# Designing a minibinder for a GrpB family protein

Target, a GrpB family protein: MKFLSPDKYQQHCNARFDYYLIQVGRLLPTARVEHVGSSSIPGTISKGDLDILVGVEAHELEASVRVLLTLGFQEKKNTLRTRELCMLESTSEDVAFQVVAIGSEFECFLGFRDRLRAFPDLVIQYNELKKSCEGLSHDEYREKKSTFIEHVLTQALIG

Starting minibinder: MSAAEKEAEKYAAERFDRRRKEIVARIKEIRASDDSSEETREEYRYLIELLRAMLRLRVRSLQRL

Structure prediction before any mutation:
């Protein structure tokens, strides 16, 4: 895994988010569109990918997914898919949509972002975790990352 | 993924979400109470540990292969 410093990627991700905010807003005018993931958190190192949460009503999720496919996205393989969650990936750039039902547990992407935005020490811990994994397998990285994310989300739920 | 596998995952996801909400609600109920009994403290520790384990499993499911 190779991680970029924020000055190498975040300005570009912000510009691409602004682009998709407009495109999604045109197609889904009532959707909640949010910048999430590492690129939305100042100071965070990352591979430089962009994650966008698209919040819709649960009964509209399937139709919303079909509409978003017209932007050159496809459903991500081997990811959790429920009535309340569909993960899409761009076929042309490192951009993903997390299409979620408003009010569902999958708003957790926002909870994670908000806590890291609020607590700079967590960003330092997350970056140190990522750097410690640069020589490790993908499985080892996923395990350490999952533990960190679980810790943050537990605090958000009960904290 | 087959249609049957998708239906099974939907069922499992709904039960996971219901159980998680029940656990969080019970944790908050204990925190709001004045009950300091050993049984209640043991239940609280168990529920916290269970919630953390459930969240780790969910987080792993949200990540790419």

All structures and outcomes here are computed predictions, and none has been tested in the laboratory.

## The binder's first loop and contact helices

Problem: What happens on mutating the binder's glutamate 14 to tyrosine, in the loop before helix 2?

Solution: Predicted binding is greatly improved, and this candidate becomes the parent sequence. Glu14 forms a salt bridge with target Arg83, whereas Tyr14 has no steady contact. Binder Lys10 also leaves Arg83, while binder Phe16 gains packing on target Glu105, and binder Val24 and Leu51 on target Ile158. The benefit therefore seems indirect, perhaps reflecting better seating of the helices.

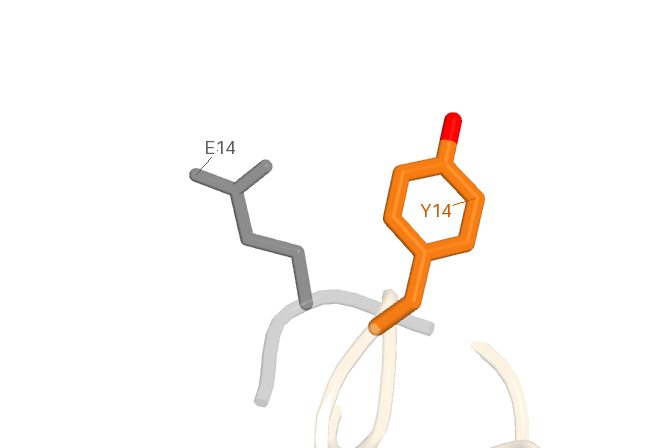
Glutamate 14 to tyrosine, with the old binder overlaid on the new pose, the old side chain gray and the new orange; target residues, blue in other close-ups, are too distant to draw. Each close-up shows one of several predicted models, with close polar atoms joined by dashes; only those that persist from model to model count as bonds in the text.

Problem: What follows from leucine 55 to alanine with arginine 60 to glutamine, both in helix 3?

Solution: Predicted binding is greatly reduced, and no reliable pose emerges. Leu55 lies against target Glu150, Leu153, Thr154 and Leu157, and Arg60 pairs with target Glu143. Lost hydrophobic bulk, lost charge or both could be responsible.

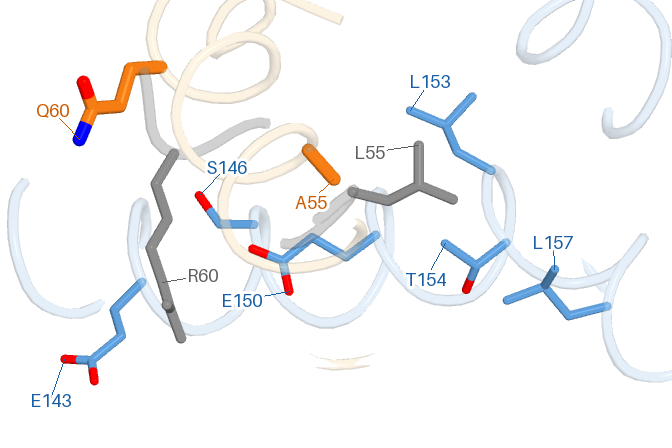
Leucine 55 to alanine and arginine 60 to glutamine, with target Glu143, Leu153 and Leu157.

Problem: How does the binder respond to arginine 31 to phenylalanine with arginine 58 to histidine?

Solution: Predicted binding falls sharply, leaving the placement uncertain. In helix 2, Arg31 hydrogen-bonds to the backbone of target Ile158, which a phenylalanine side chain cannot do. In helix 3, Arg58 touches target Leu80 and forms a salt bridge with Glu105; shorter, mostly neutral histidine is probably a poor substitute.

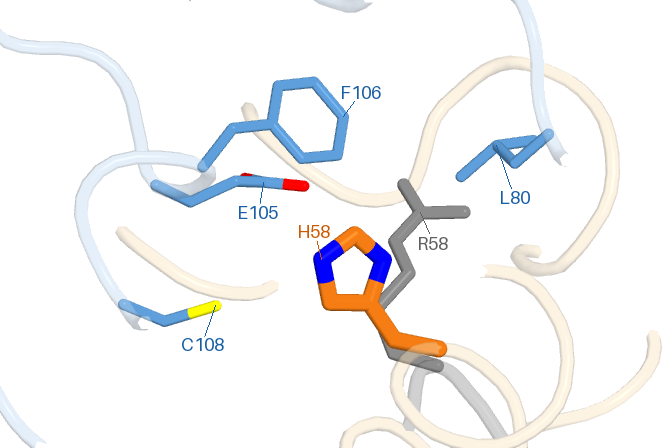
Arginine 58 to histidine, with target Leu80 and Glu105.

## The end of helix 3 and the tail

Problem: What is the effect of valine 59 to alanine with leucine 65 to phenylalanine?

Solution: Predicted binding is improved, and both mutations enter the parent sequence. Ala59 keeps valine's helix 3 contacts with target Ser146 and Ile149. At the tail's tip, Leu65 only grazes the target, but Phe65 rests on target Phe109. Binder Arg20 also gains contact with target Leu157. Aromatic packing is a plausible cause, though neither mutation is tested alone.

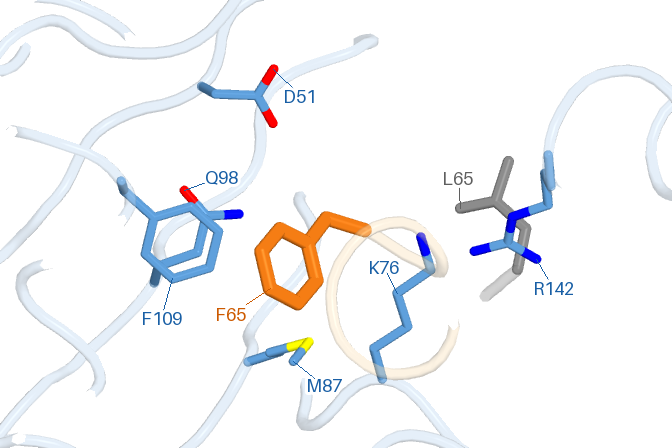
Leucine 65 to phenylalanine, old binder overlaid on the new pose, with target Met87 and Phe109.

Problem: How does arginine 20 to isoleucine with glutamine 63 to glycine fare?

Solution: The candidate has much reduced predicted binding. In helix 2, Ile20 nearly loses arginine's contact with target Leu157. In the tail, Gly63 gives up glutamine's hydrogen bonds to target Arg142 and hardly reaches Lys145. Binder Leu62 also leaves target Phe106, suggesting that a more flexible tail may unsettle its neighbours.

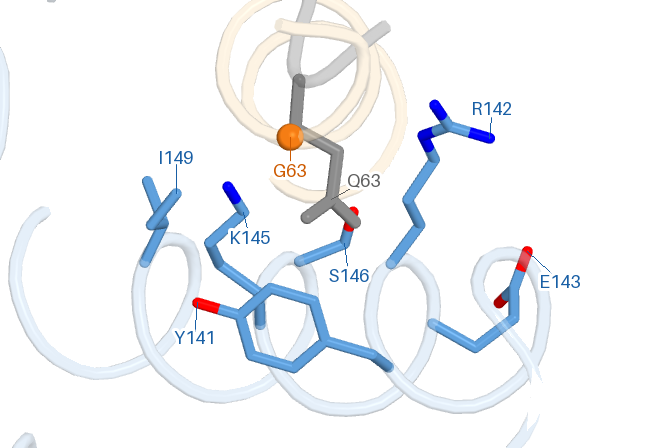
Glutamine 63 to glycine, with target Arg142 and Lys145.

Problem: What comes of alanine 59 to glycine with phenylalanine 65 to tyrosine?

Solution: A large reduction in predicted binding follows, with no dependable pose. Glycine removes the methyl group facing target Ser146 and Ile149 and tends to destabilize helices. Tyrosine adds a hydroxyl to the ring that meets target Phe109, possibly an awkward fit in nonpolar surroundings.

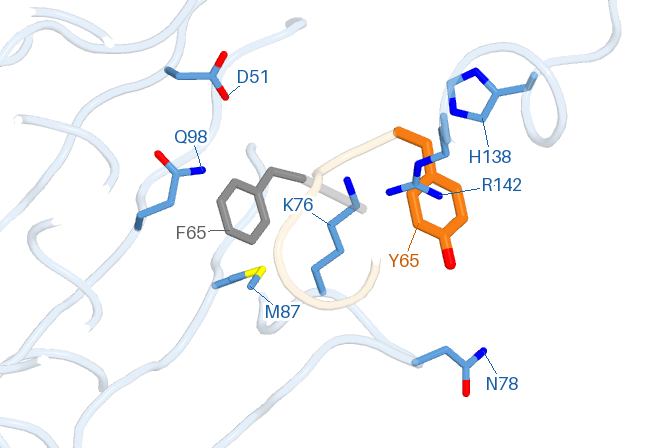
Phenylalanine 65 to tyrosine, overlaid on the parent's pose, with target Asp51, Met87 and Gln98.

## The helical face around target Leu157

Problem: Within helix 2, what do arginine 20 to glutamate and isoleucine 27 to valine do?

Solution: Predicted binding is strongly reduced. Positions 20 and 27 still touch target Leu157 and Ile158 respectively, while binder Arg58 trades target Leu80 for Cys108. These modest contact changes do not explain so large a drop.

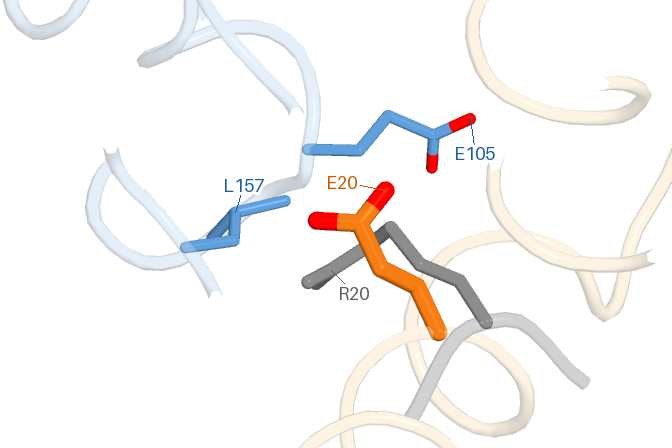
Arginine 20 to glutamate, with target Glu105 and Leu157.

Problem: What results from leucine 55 to asparagine with arginine 60 to glutamine?

Solution: Predicted binding drops steeply, and the binder finds no convincing position. Asparagine offers a polar amide where leucine meets target Leu153 and Leu157. Glutamine again removes the charge pairing with target Glu143, so position 55 cannot be blamed alone.

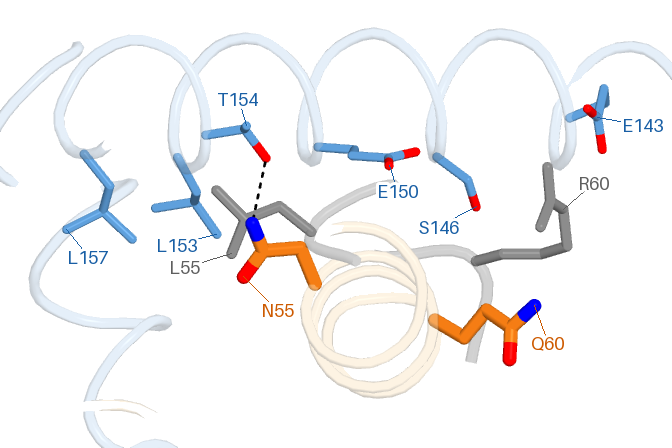
Leucine 55 to asparagine and arginine 60 to glutamine, with target Glu143, Leu153 and Leu157.

Problem: What about arginine 20 to proline with leucine 62 to alanine?

Solution: Predicted binding is much reduced, without a trustworthy pose. Proline may disrupt helix 2 where it meets target Leu157. Alanine, at the end of helix 3, is probably too small to replace leucine against target Met87, Phe106 and Phe109.

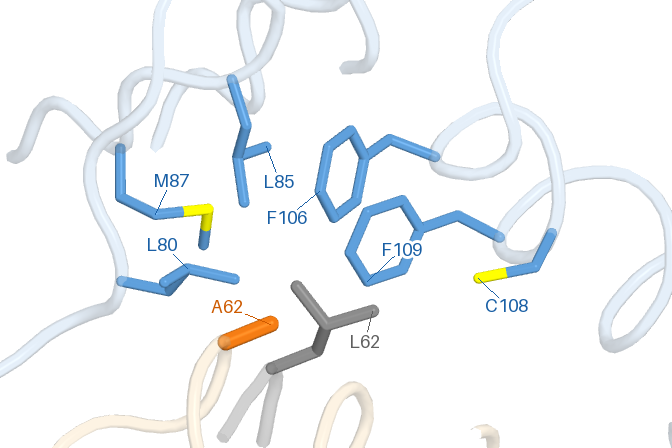
Leucine 62 to alanine, with target Met87, Phe106 and Phe109.

Problem: How do leucine 51 to isoleucine and leucine 55 to glutamate affect the complex?

Solution: They greatly reduce predicted binding and leave the pose unresolved. Isoleucine alters the shape of the side chain facing target Ile158. Glutamate seems the harsher mutation, since it would put a negative charge beside target Glu150 and against Leu153 and Leu157.

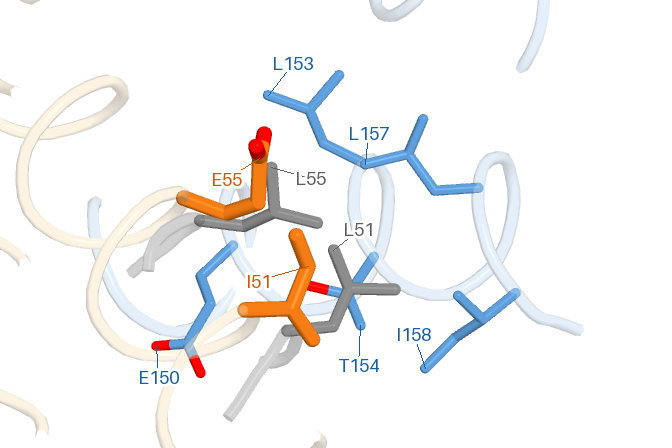
Leucine 51 to isoleucine and leucine 55 to glutamate, with target Glu150, Leu157 and Ile158.

## Charged positions along the interface

Problem: What happens with arginine 58 to tyrosine and arginine 64 to serine?

Solution: Predicted binding is heavily reduced, and no pose is credible. Tyrosine cannot form Arg58's salt bridge with target Glu105. In the tail, Arg64 hydrogen-bonds to target Arg142 through its backbone, which serine could in principle also do, so that bond says little about the second mutation.

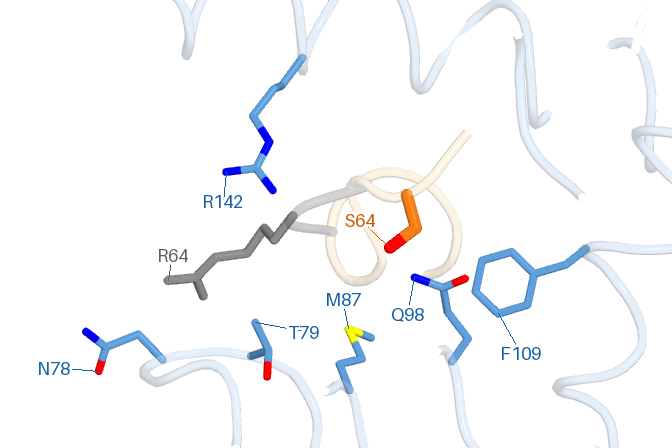
Arginine 64 to serine, overlaid on the parent's pose, with target Gln98 and Arg142.

Problem: What does arginine 52 to glutamine do in helix 3?

Solution: Predicted binding is essentially unchanged, and the parent sequence stays. Gln52 still lies against target Glu150 but forms no salt bridge, and binder Gln63 loses a hydrogen bond to target Arg142. The charge at 52 appears dispensable, perhaps because binder Arg56 also pairs with Glu150.

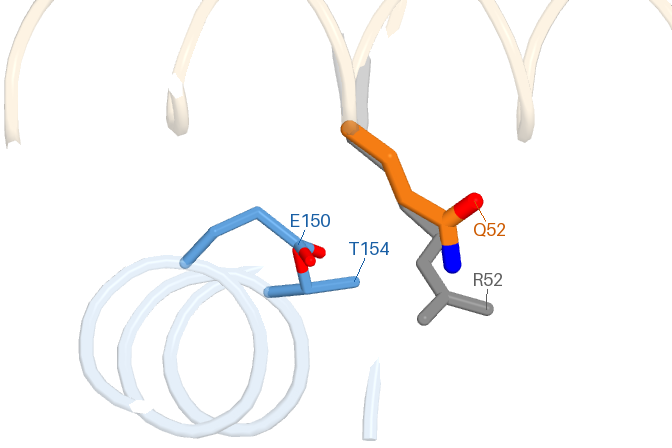
Arginine 52 to glutamine, with target Glu150 and Thr154.

Problem: What follows from arginine 52 to leucine with arginine 60 to glutamate?

Solution: Predicted binding suffers a large reduction, with no settled placement. Both salt bridges, to target Glu150 and Glu143, become impossible. Since position 52 tolerates neutral glutamine, suspicion falls more on Glu60, which could repel Glu143.

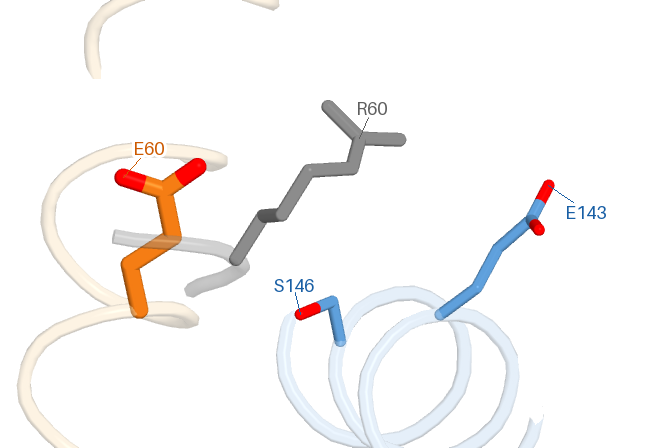
Arginine 60 to glutamate, with target Glu143 and Ser146.

Problem: How does aspartate 17 to lysine with alanine 59 to proline turn out?

Solution: Predicted binding is greatly reduced, and the pose is uncertain. Asp17 in helix 2 touches target Glu105, so lysine might seem attractive. However, proline probably distorts helix 3 against target Ser146 and Ile149, which could mask any benefit.

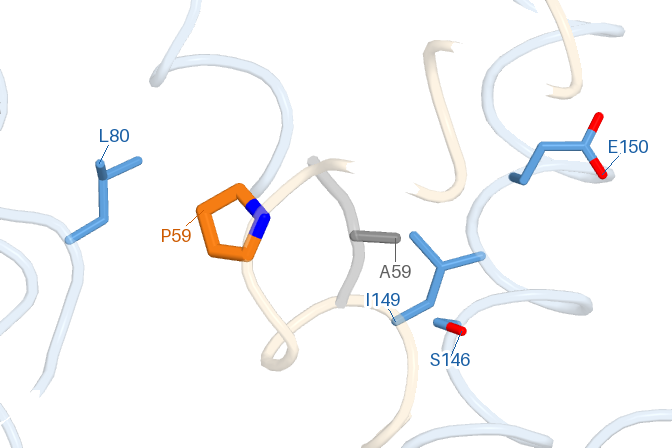
Alanine 59 to proline, overlaid on the parent's pose, with target Ser146 and Ile149.

Problem: What is the effect of arginine 64 to tyrosine?

Solution: This mutation sharply reduces predicted binding. Tyr64 lies against target Asn78 and Arg142 in place of the backbone hydrogen bond to Arg142. Binder Arg20 and Val24 both lose target Leu157, suggesting that the tail influences how helix 2 sits.

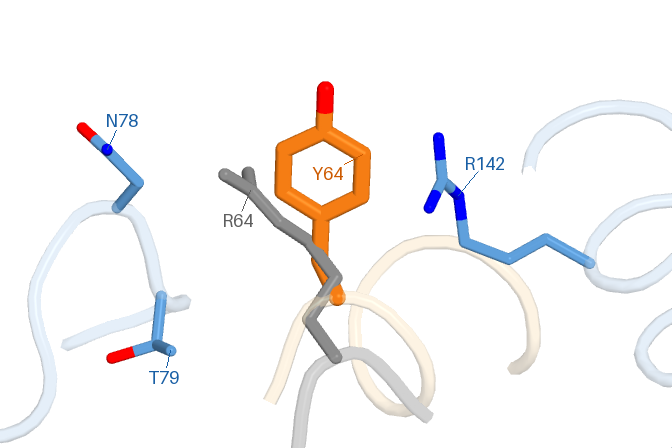
Arginine 64 to tyrosine, with target Asn78 and Arg142.

## Helix 3 near target Ser146 and Leu80

Problem: What comes of arginine 56 to tyrosine with serine 61 to glutamine?

Solution: The pair improves predicted binding and joins the parent sequence. Tyr56 gives up the salt bridge with target Glu150 but still covers Ser146 and Glu150, and adds Thr147. Gln61, like serine, touches target Leu80. Binder Arg60 moves from target Glu143 to Ser146, and binder Arg64 gains target Gln98. Broader packing may outweigh the lost charge, though the two mutations' contributions cannot be separated.

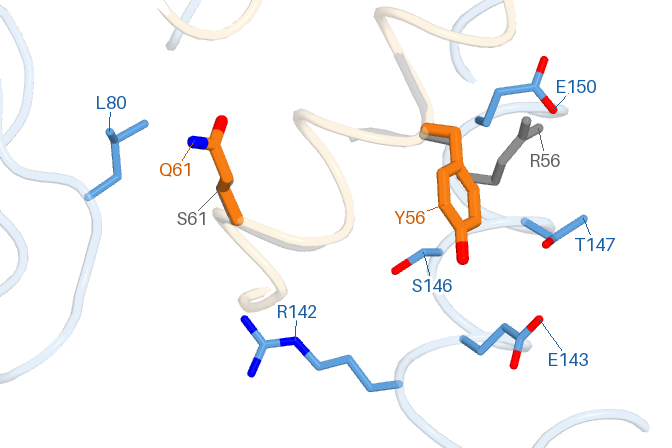
Arginine 56 to tyrosine and serine 61 to glutamine, with target Leu80, Thr147 and Glu150.

Problem: How does arginine 58 to methionine fare?

Solution: Predicted binding is far lower. Met58 touches target Glu105 and Cys108 but loses the salt bridge and the Leu80 contact. Binder Asp17 now hydrogen-bonds to Glu105's backbone, with their negative charges close together. As with histidine and tyrosine, the missing positive charge is a likely cause, and here the mutation stands alone.

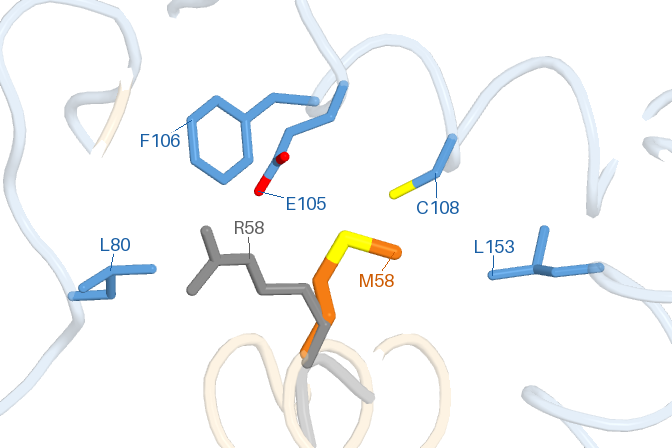
Arginine 58 to methionine, with target Leu80, Glu105 and Cys108.

Problem: What happens with arginine 20 to isoleucine and leucine 62 to threonine?

Solution: Predicted binding is greatly reduced, and the pose shifts. Thr62 touches target Leu80 instead of Met87, Phe106 and Phe109, while Ile20 swaps target Leu157 for Glu105. Binder Phe16 and Val24 also lose contacts. Small, polar threonine may anchor poorly, although Ile20 could contribute.

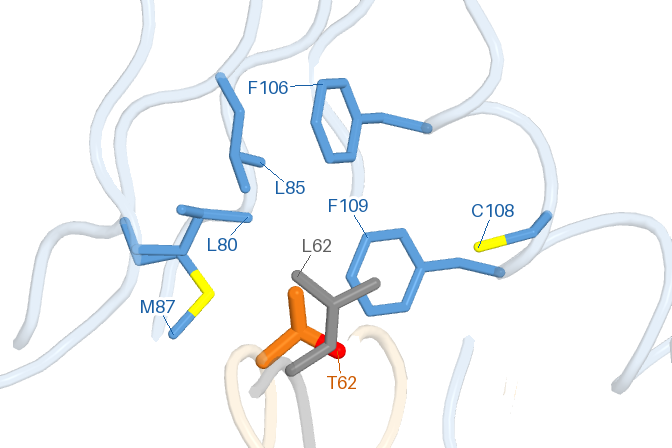
Leucine 62 to threonine, with target Leu80, Met87, Phe106 and Phe109.

## What this target wants from a binder

The best design, with predicted binding greatly improved over the start, carries Tyr14, Tyr56, Ala59, Gln61 and Phe65: MSAAEKEAEKYAAYRFDRRRKEIVARIKEIRASDDSSEETREEYRYLIELLRAMLYLRARQLQRF

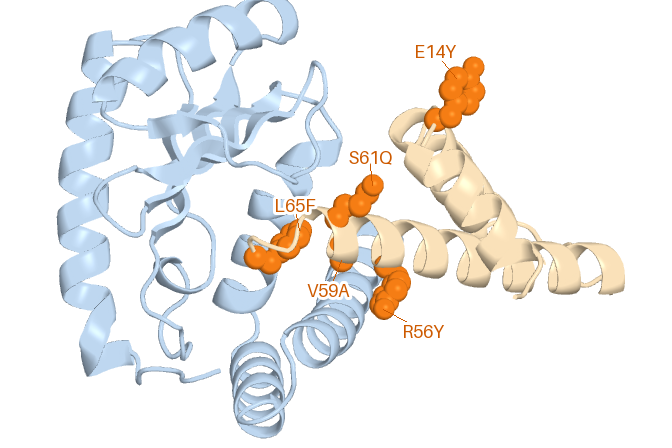
The final complex, target pale blue and binder pale orange, with side chains that differ from the start as orange spheres.

The predictions favor hydrophobic anchors: binder Leu55 against target Leu153 and Leu157, binder Leu62 against target Met87, Phe106 and Phe109, and binder Phe65 among target Phe109, Phe112 and Ile149. Binder Val24, Ile27 and Leu51 cover target Ile158. Small Ala59 and broad Tyr56 suit the surface around target Ser146. Most of these preferences rest on paired mutations or contacts alone.

Single mutations support keeping binder Arg58, which pairs with target Glu105, and binder Arg64, which in the final model pairs with target Asp49 and Asp51. Other salt bridges seem less necessary: the one at binder position 52 proves expendable, and the predictions prefer tyrosine to glutamate at 14.

More tentatively, they favor retaining binder Arg20, Arg31, Arg60 and Gln63, and avoiding small or polar residues at 55 and 62, a hydroxyl on the ring at 65, and proline or glycine in the contact helices.